A binder at this site on the DUF3574 domain-containing protein from Gammaproteobacteria faces a mixed chemical problem. Tryptophan, proline and alanine offer nonpolar surface, but among them lie acidic and amide side chains that are costly to take out of water without a polar partner. The binder here is a nanobody. All structures and binding effects described are computational estimates that experiments would have to confirm.

Target sequence: MIIKTGLMAGALLLLAGCNAPSHSTADNTCKADNQMQQTTLYFGLNRPAGEAITGQEWQQFVDQDVTPRFRDGLTVFDARGQWLGNDGKVARESSKALMLIHGKDARSESNIEALRGIYKQRFAQESVMRVDQPVCVQF

Starting nanobody: QLQLVESGGGLVQAGGSMRLSCAASGSISDKTIGWHRQAPGKQRELVAAIASGAASYDDSVKGRFTISRDNTKNTVYLQMNSLKVEDTAVYYCARSSGWSSTKFGYWGQGTQVTVSS

Predicted structure:
Amino acid sequence: MIIKTGLMAGALLLLAGCNAPSHSTADNTCKADNQMQQTTLYFGLNRPAGEAITGQEWQQFVDQDVTPRFRDGLTVFDARGQWLGNDGKVARESSKALMLIHGKDARSESNIEALRGIYKQRFAQESVMRVDQPVCVQF
Amino acid sequence: QLQLVESGGGLVQAGGSMRLSCAASGSISDKTIGWHRQAPGKQRELVAAIASGAASYDDSVKGRFTISRDNTKNTVYLQMNSLKVEDTAVYYCARSSGWSSTKFGYWGQGTQVTVSS
């Protein structure tokens, strides 16, 4: 069988080998049914101007927007953010960390982005930090 | 380097109106822009800010001041109505820096607003 000069595709496929070791390692320590995604969203409790976001306003956001999108459950942590400002002074902000365990499906992705958008618009926030990581989950 | 230039300040009688403009040399659409003021002998205070198309206000100006943004002109406006003598201050435009919409790190030179009785 004559091998055509298209070996260039074969060589490029060999360069994709950096994909195999990473996800193979997860299979040895976490069963496939237990492999999920953790998303943590960090919500600042300050408005840029005016009064801080109240506990009632926060709970309303959770009850009306978060829980209907993540019916299987969610966890909220009280958190405090800190950074060094351009003026050389430490800045601090109270926040909520929302932890969500979900699959990799498109519905989960759409729901997470909807929550970030709703919060930014309702409370005049520049951003809602999103951190994703694969997790092994047992119940 | 981002430049912010305020304009529109001046003298106005109490009860009057004035509009301030803040022109930016670069895009500000993904950042928080705030109007701050500093009255003689007082600390600088944030009176209005706009982030993600939503405005927020200090209670002292709520209902009288309106902040808006024109992203096509990289310009933020402060419409000030029902002005009071206590609104007399240097007004500064600022853009957020870092990860927080509540911390400002890029400042204009300021424009004087004087409200006479």

Residues are numbered sequentially along each chain, without an antibody numbering scheme. Each mutant is made from, and compared with, the best design so far.

## A54Y + Y106N

The nanobody's A54, in CDR2, rests against target Q121 and A124, while Y106 in CDR3 has no stable target contact. What does A54Y + Y106N do?

Prediction: The modelled interface deteriorates sharply, and no reliable binding geometry emerges. Tyrosine may crowd position 54, or losing the ring at 106 may unsettle CDR3. The starting design stays.

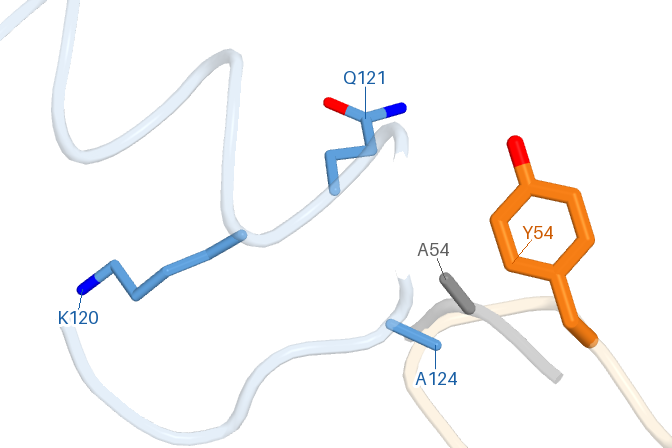
A54Y, with the old side chain in gray, the new one in orange, and target K120, Q121 and A124 in blue. In every panel, a dashed line is a polar contact in that particular model; the text counts only contacts that most of the models share.

## G53A + G105D

G53 in CDR2 grazes target Q121, and G105 in CDR3 grazes target N86. How does G53A + G105D fare?

Prediction: Predicted binding is reduced, and the pair is dropped. The nanobody cannot be placed with confidence. Either position may need glycine's small size or backbone freedom.

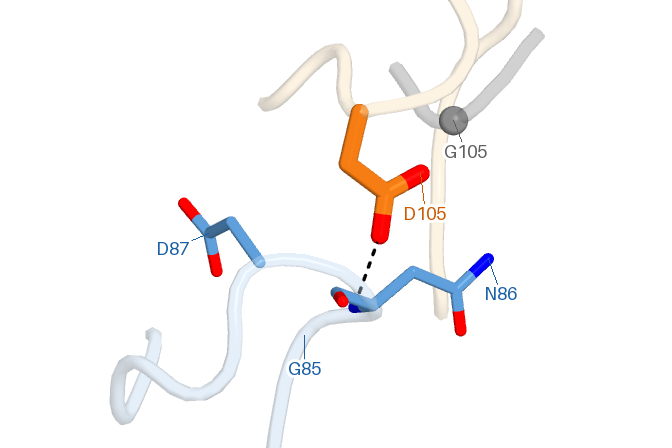
G105D beside target G85, N86 and D87.

## S100R

S100 in CDR3 lies against target W83. What follows from S100R, which introduces a long, positively charged side chain?

Prediction: Predicted affinity rises, and S100R is carried forward. Arginine lightly brushes target Y42, G81, W83, E93, S95 and M129, while the nanobody's A54 loses contact with target Q121. Greater reach and a charge complementary to E93 may explain the gain.

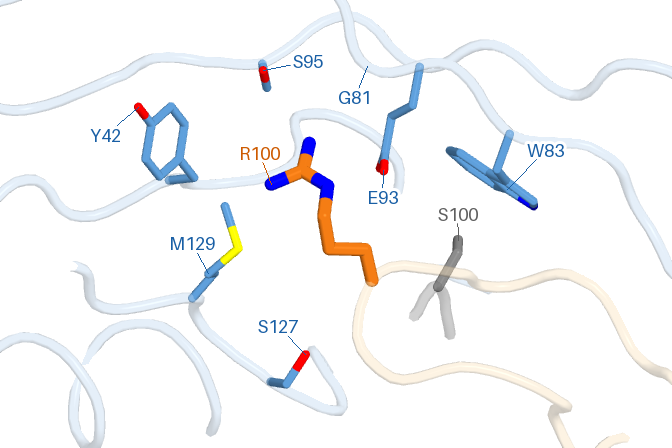
S100R among target Y42, W83, E93 and M129.

## R100I + T102M

R100 now skims the target patch around W83 and E93, and nearby T102 just reaches target P48. What happens with the more hydrophobic R100I + T102M?

Prediction: This mutant is a much poorer predicted binder, with no dependable docked arrangement, and is discarded. Lost charge at 100 or added bulk at 102 could each be responsible.

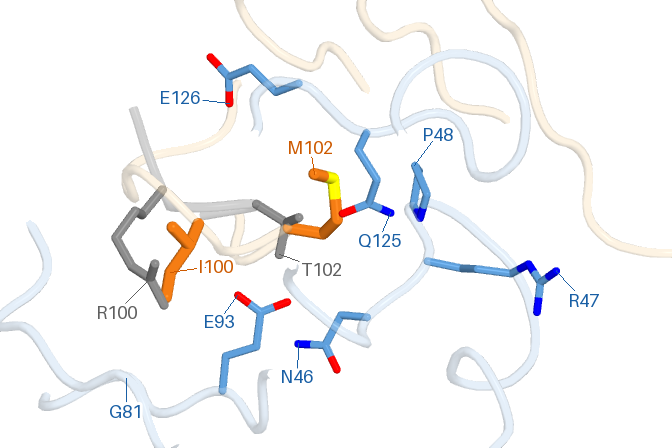
R100I + T102M with target P48, E93 and E126.

## G105T

The nanobody's G105 makes only glancing contact with target N86. What is the effect of G105T?

Prediction: Predicted affinity falls, so glycine stays. Threonine engages N86 no more closely, and the salt bridge from nanobody K31 to target E126 disappears. A branched residue may shift the loop, which would fit a preference for glycine here.

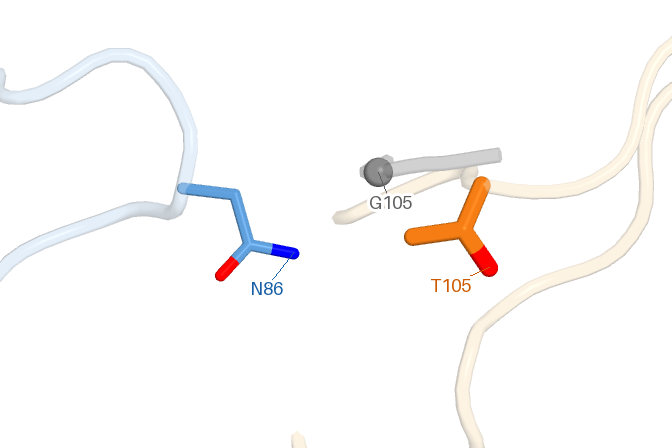
G105T next to target N86.

## R100S + T102S

In CDR3, R100 lightly touches target W83 and its surroundings, as T102 does target P48. What comes of shortening both through R100S + T102S?

Prediction: Predicted binding is greatly reduced, no convincing complex forms, and neither substitution is kept. This mutant differs from the starting nanobody, which does dock, only by T102S. That suggests threonine's methyl group matters, in addition to the benefit of arginine.

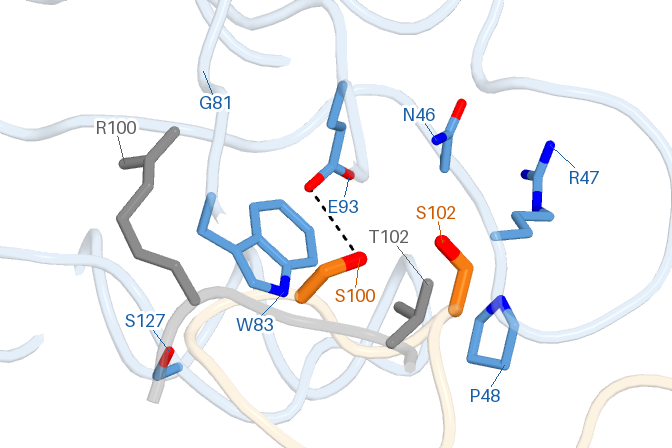
R100S + T102S with target P48, W83 and E93.

## S97D + S101G

At this stage, CDR3 residue S97 has faint contact with target N86, and S101 sits against target W83. How does the interface respond to S97D + S101G?

Prediction: The modelled interface improves, and both substitutions join S100R. D97 presses against N86 and hydrogen-bonds to it, while G101 brushes target P48 and E126. In CDR2, A54 regains target Q121 and S52 loses target K120. A carboxylate is a good acceptor for asparagine's amide, and glycine may help the loop turn, but neither substitution can be credited alone.

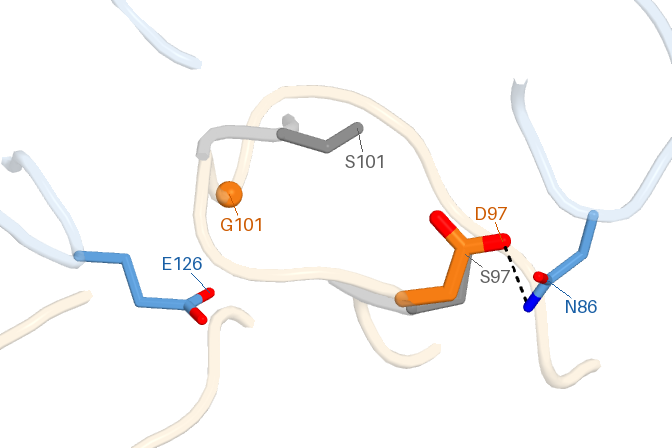
S97D + S101G near target N86 and E126, with the two designs superimposed.

## K103H

K103 in CDR3 lies along target G85 and forms a salt bridge with target D87. What does K103H change?

Prediction: Predicted binding is essentially unchanged, and lysine is retained. Histidine hydrogen-bonds to D87 and meets target W83 and A91. Nanobody A51 and S52 also gain contacts with target E126, and D97 gains a hydrogen bond to W83. These may offset the lost salt bridge.

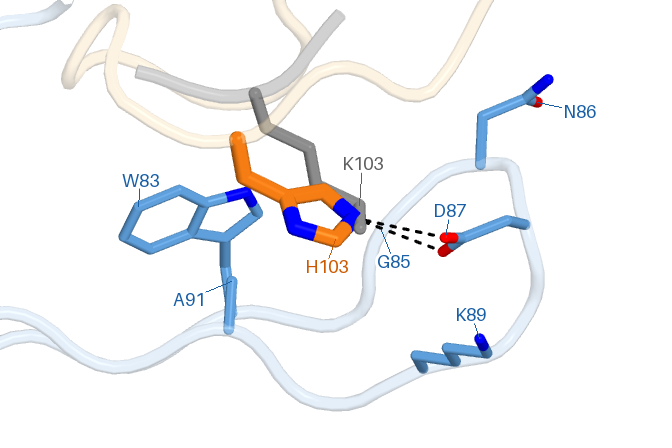
K103H among target W83, G85, D87 and A91.

## W99I

W99 in CDR3 leans on target M129, and its backbone hydrogen-bonds to target S127. What happens when W99I replaces its large ring with a compact, branched chain?

Prediction: The mutant is a better predicted binder and becomes the best design so far. I99 settles against target W83, and nanobody S52 recovers target K120, although R100 loses a salt bridge it has formed with target E93. The smaller hydrophobic group probably fits more comfortably beside the target's own tryptophan.

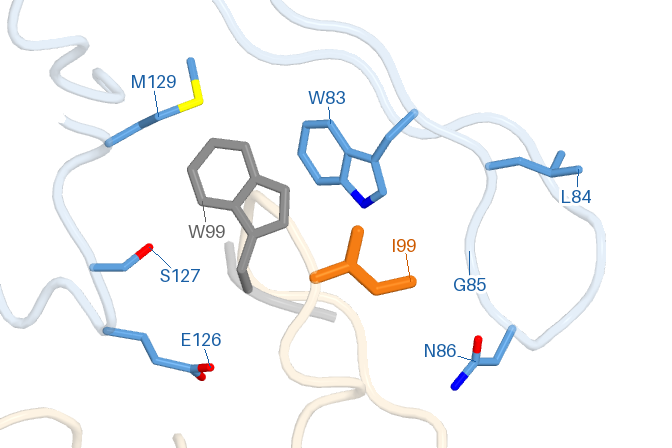
W99I with target W83, S127 and M129.

## K103R

The nanobody's K103 now runs along target G85, K89 and A91 while pairing with D87. How does K103R, which keeps the positive charge, compare?

Prediction: It is predicted to impair binding, so lysine remains. Arginine preserves the salt bridge but loses the packing, and a new hydrogen bond from the R100 backbone to target W83 does not compensate. Its broad, flat tip may fit this surface less well than lysine or histidine.

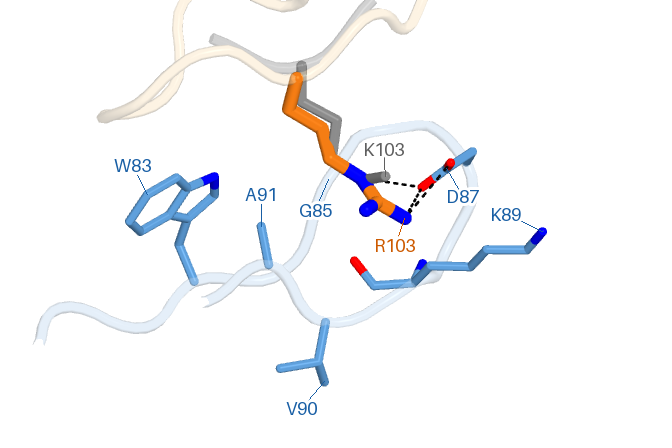
K103R beside target G85, D87, K89 and A91.

## I99L

I99 in CDR3 rests on target W83. Does moving the side chain's branch point with I99L make a difference?

Prediction: Predicted affinity holds about level, and isoleucine is kept. Leucine also rests on W83, suggesting that the ring accepts either shape of a medium-sized aliphatic partner.

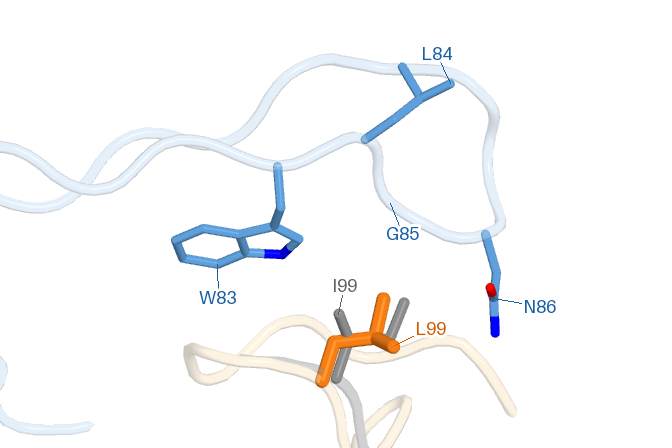
I99L with target W83, L84, G85 and N86.

## T32R

T32 in CDR1 contacts target P48 and hydrogen-bonds to target E126 through both backbone and side chain. What does T32R do next to this glutamate?

Prediction: Predicted affinity falls steeply, leaving no trustworthy model of the complex, and threonine stays. Despite its complementary charge, arginine is probably too long to reproduce threonine's close hydrogen bonding beside the proline.

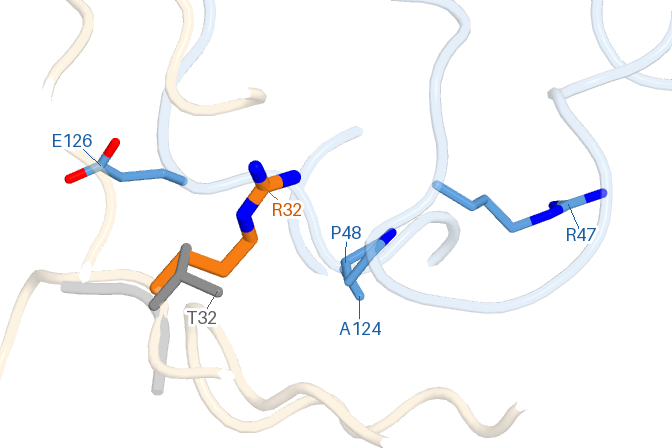
T32R near target R47, P48, A124 and E126.

## A54D + D97L

Nanobody A54 sits against target Q121 and A124, while D97 hydrogen-bonds to the backbone and side chain of target N86. What results from A54D + D97L?

Prediction: The modelled interface deteriorates severely, with no clear binding orientation, and the pair is set aside. Leucine's side chain cannot accept hydrogen bonds, and aspartate may be costly to bury against A124. Either could account for the loss.

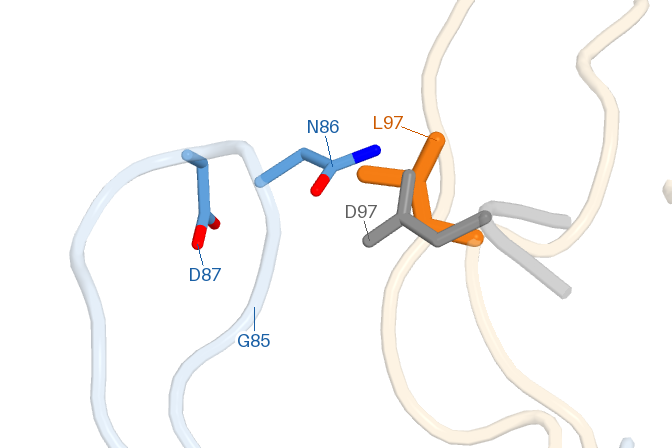
D97L by target G85, N86 and D87, with the mutant overlaid on the earlier design.

## T32N + G98K

T32 in CDR1 holds target P48 and E126, and G98 in CDR3 just reaches the same glutamate. How does T32N + G98K perform?

Prediction: Predicted binding is strongly reduced, the nanobody's placement is uncertain, and both substitutions are rejected. Asparagine may miss threonine's hydrogen-bond geometry, or lysine may not fit where the loop uses glycine.

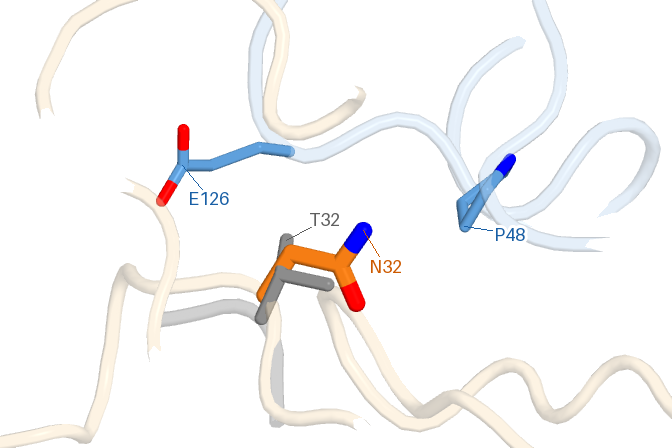
T32N beside target P48 and E126.

## Y106N

Y106, at the end of CDR3, now has a marginal contact with target N86. What does Y106N do by itself?

Prediction: It gives a far poorer predicted binder, so tyrosine is retained. N106 has no lasting target contact, and nanobody D97 loses its hydrogen bond to the N86 backbone. The ring may support the shape of CDR3. This substitution could also be enough to explain the result of A54Y + Y106N.

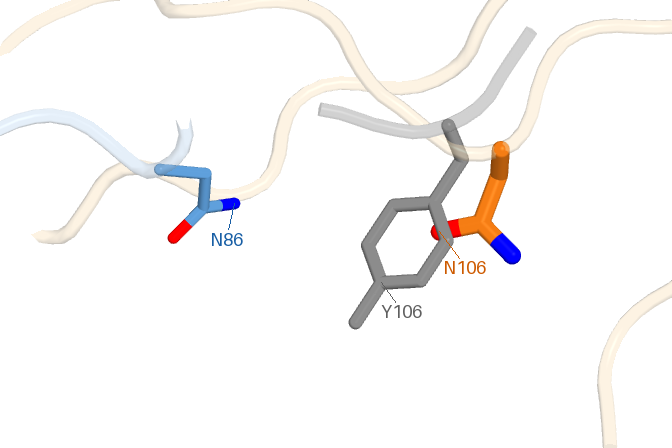
Y106N near target N86.

## G98L

G98 in CDR3 scarcely contacts target E126. What happens when G98L gives it a hydrophobic side chain?

Prediction: The substitution is predicted to impair binding greatly, and glycine stays. L98 meets target W83 while I99 loses that contact. The I99 backbone bonds to target S127 instead, and R100 regains its salt bridge with target E93. These contacts resemble those seen before W99I, so leucine may push the loop into a less favorable arrangement.

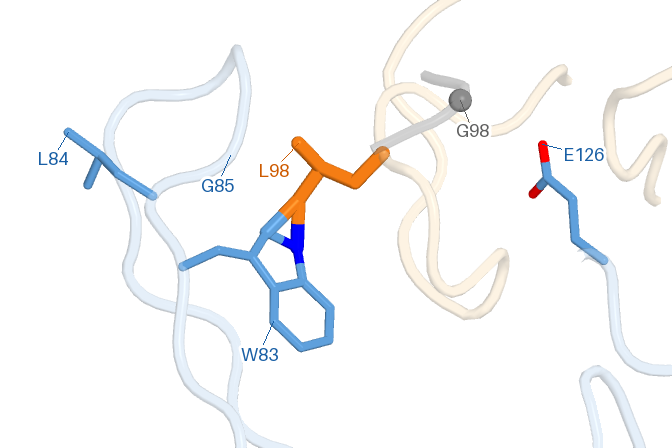
G98L with target W83, L84, G85 and E126.

## The resulting design

The best design overall carries S97D + W99I + S100R + S101G, all in CDR3. It is a much better predicted binder than the starting nanobody, although confidence in its modelled interface is only moderate.

Final nanobody: QLQLVESGGGLVQAGGSMRLSCAASGSISDKTIGWHRQAPGKQRELVAAIASGAASYDDSVKGRFTISRDNTKNTVYLQMNSLKVEDTAVYYCARSDGIRGTKFGYWGQGTQVTVSS

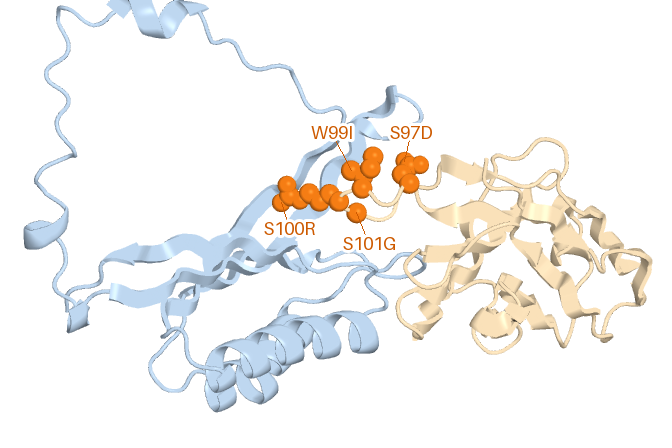
The whole final complex, with the target in pale blue, the nanobody in pale orange, and side chains that differ from the start as orange spheres.

## What does this target want from a binder?

The predictions favor short polar partners for the target's loops: hydroxyls at nanobody T32 and S96 for target E126, and aspartate at 97 for target N86. Target W83 is best served by isoleucine or leucine at 99, with arginine alongside at 100. Position 103 appears to need both a polar link to target D87 and packing nearby, which lysine and histidine supply better than arginine.

Small side chains provide much of the remaining fit. Nanobody A51, S52 and A54 cover the target from K120 to Q125, T32 and T102 meet target P48, and S56 joins framework L46 against target A49.

The predictions argue against arginine at 32, bulk at G98 or G105, and exchanging the Y106 ring for a small polar group. They also suggest keeping A54 and T102, though that evidence comes from paired substitutions. Residues that hardly touch the target deserve care, since they may shape the loop that does.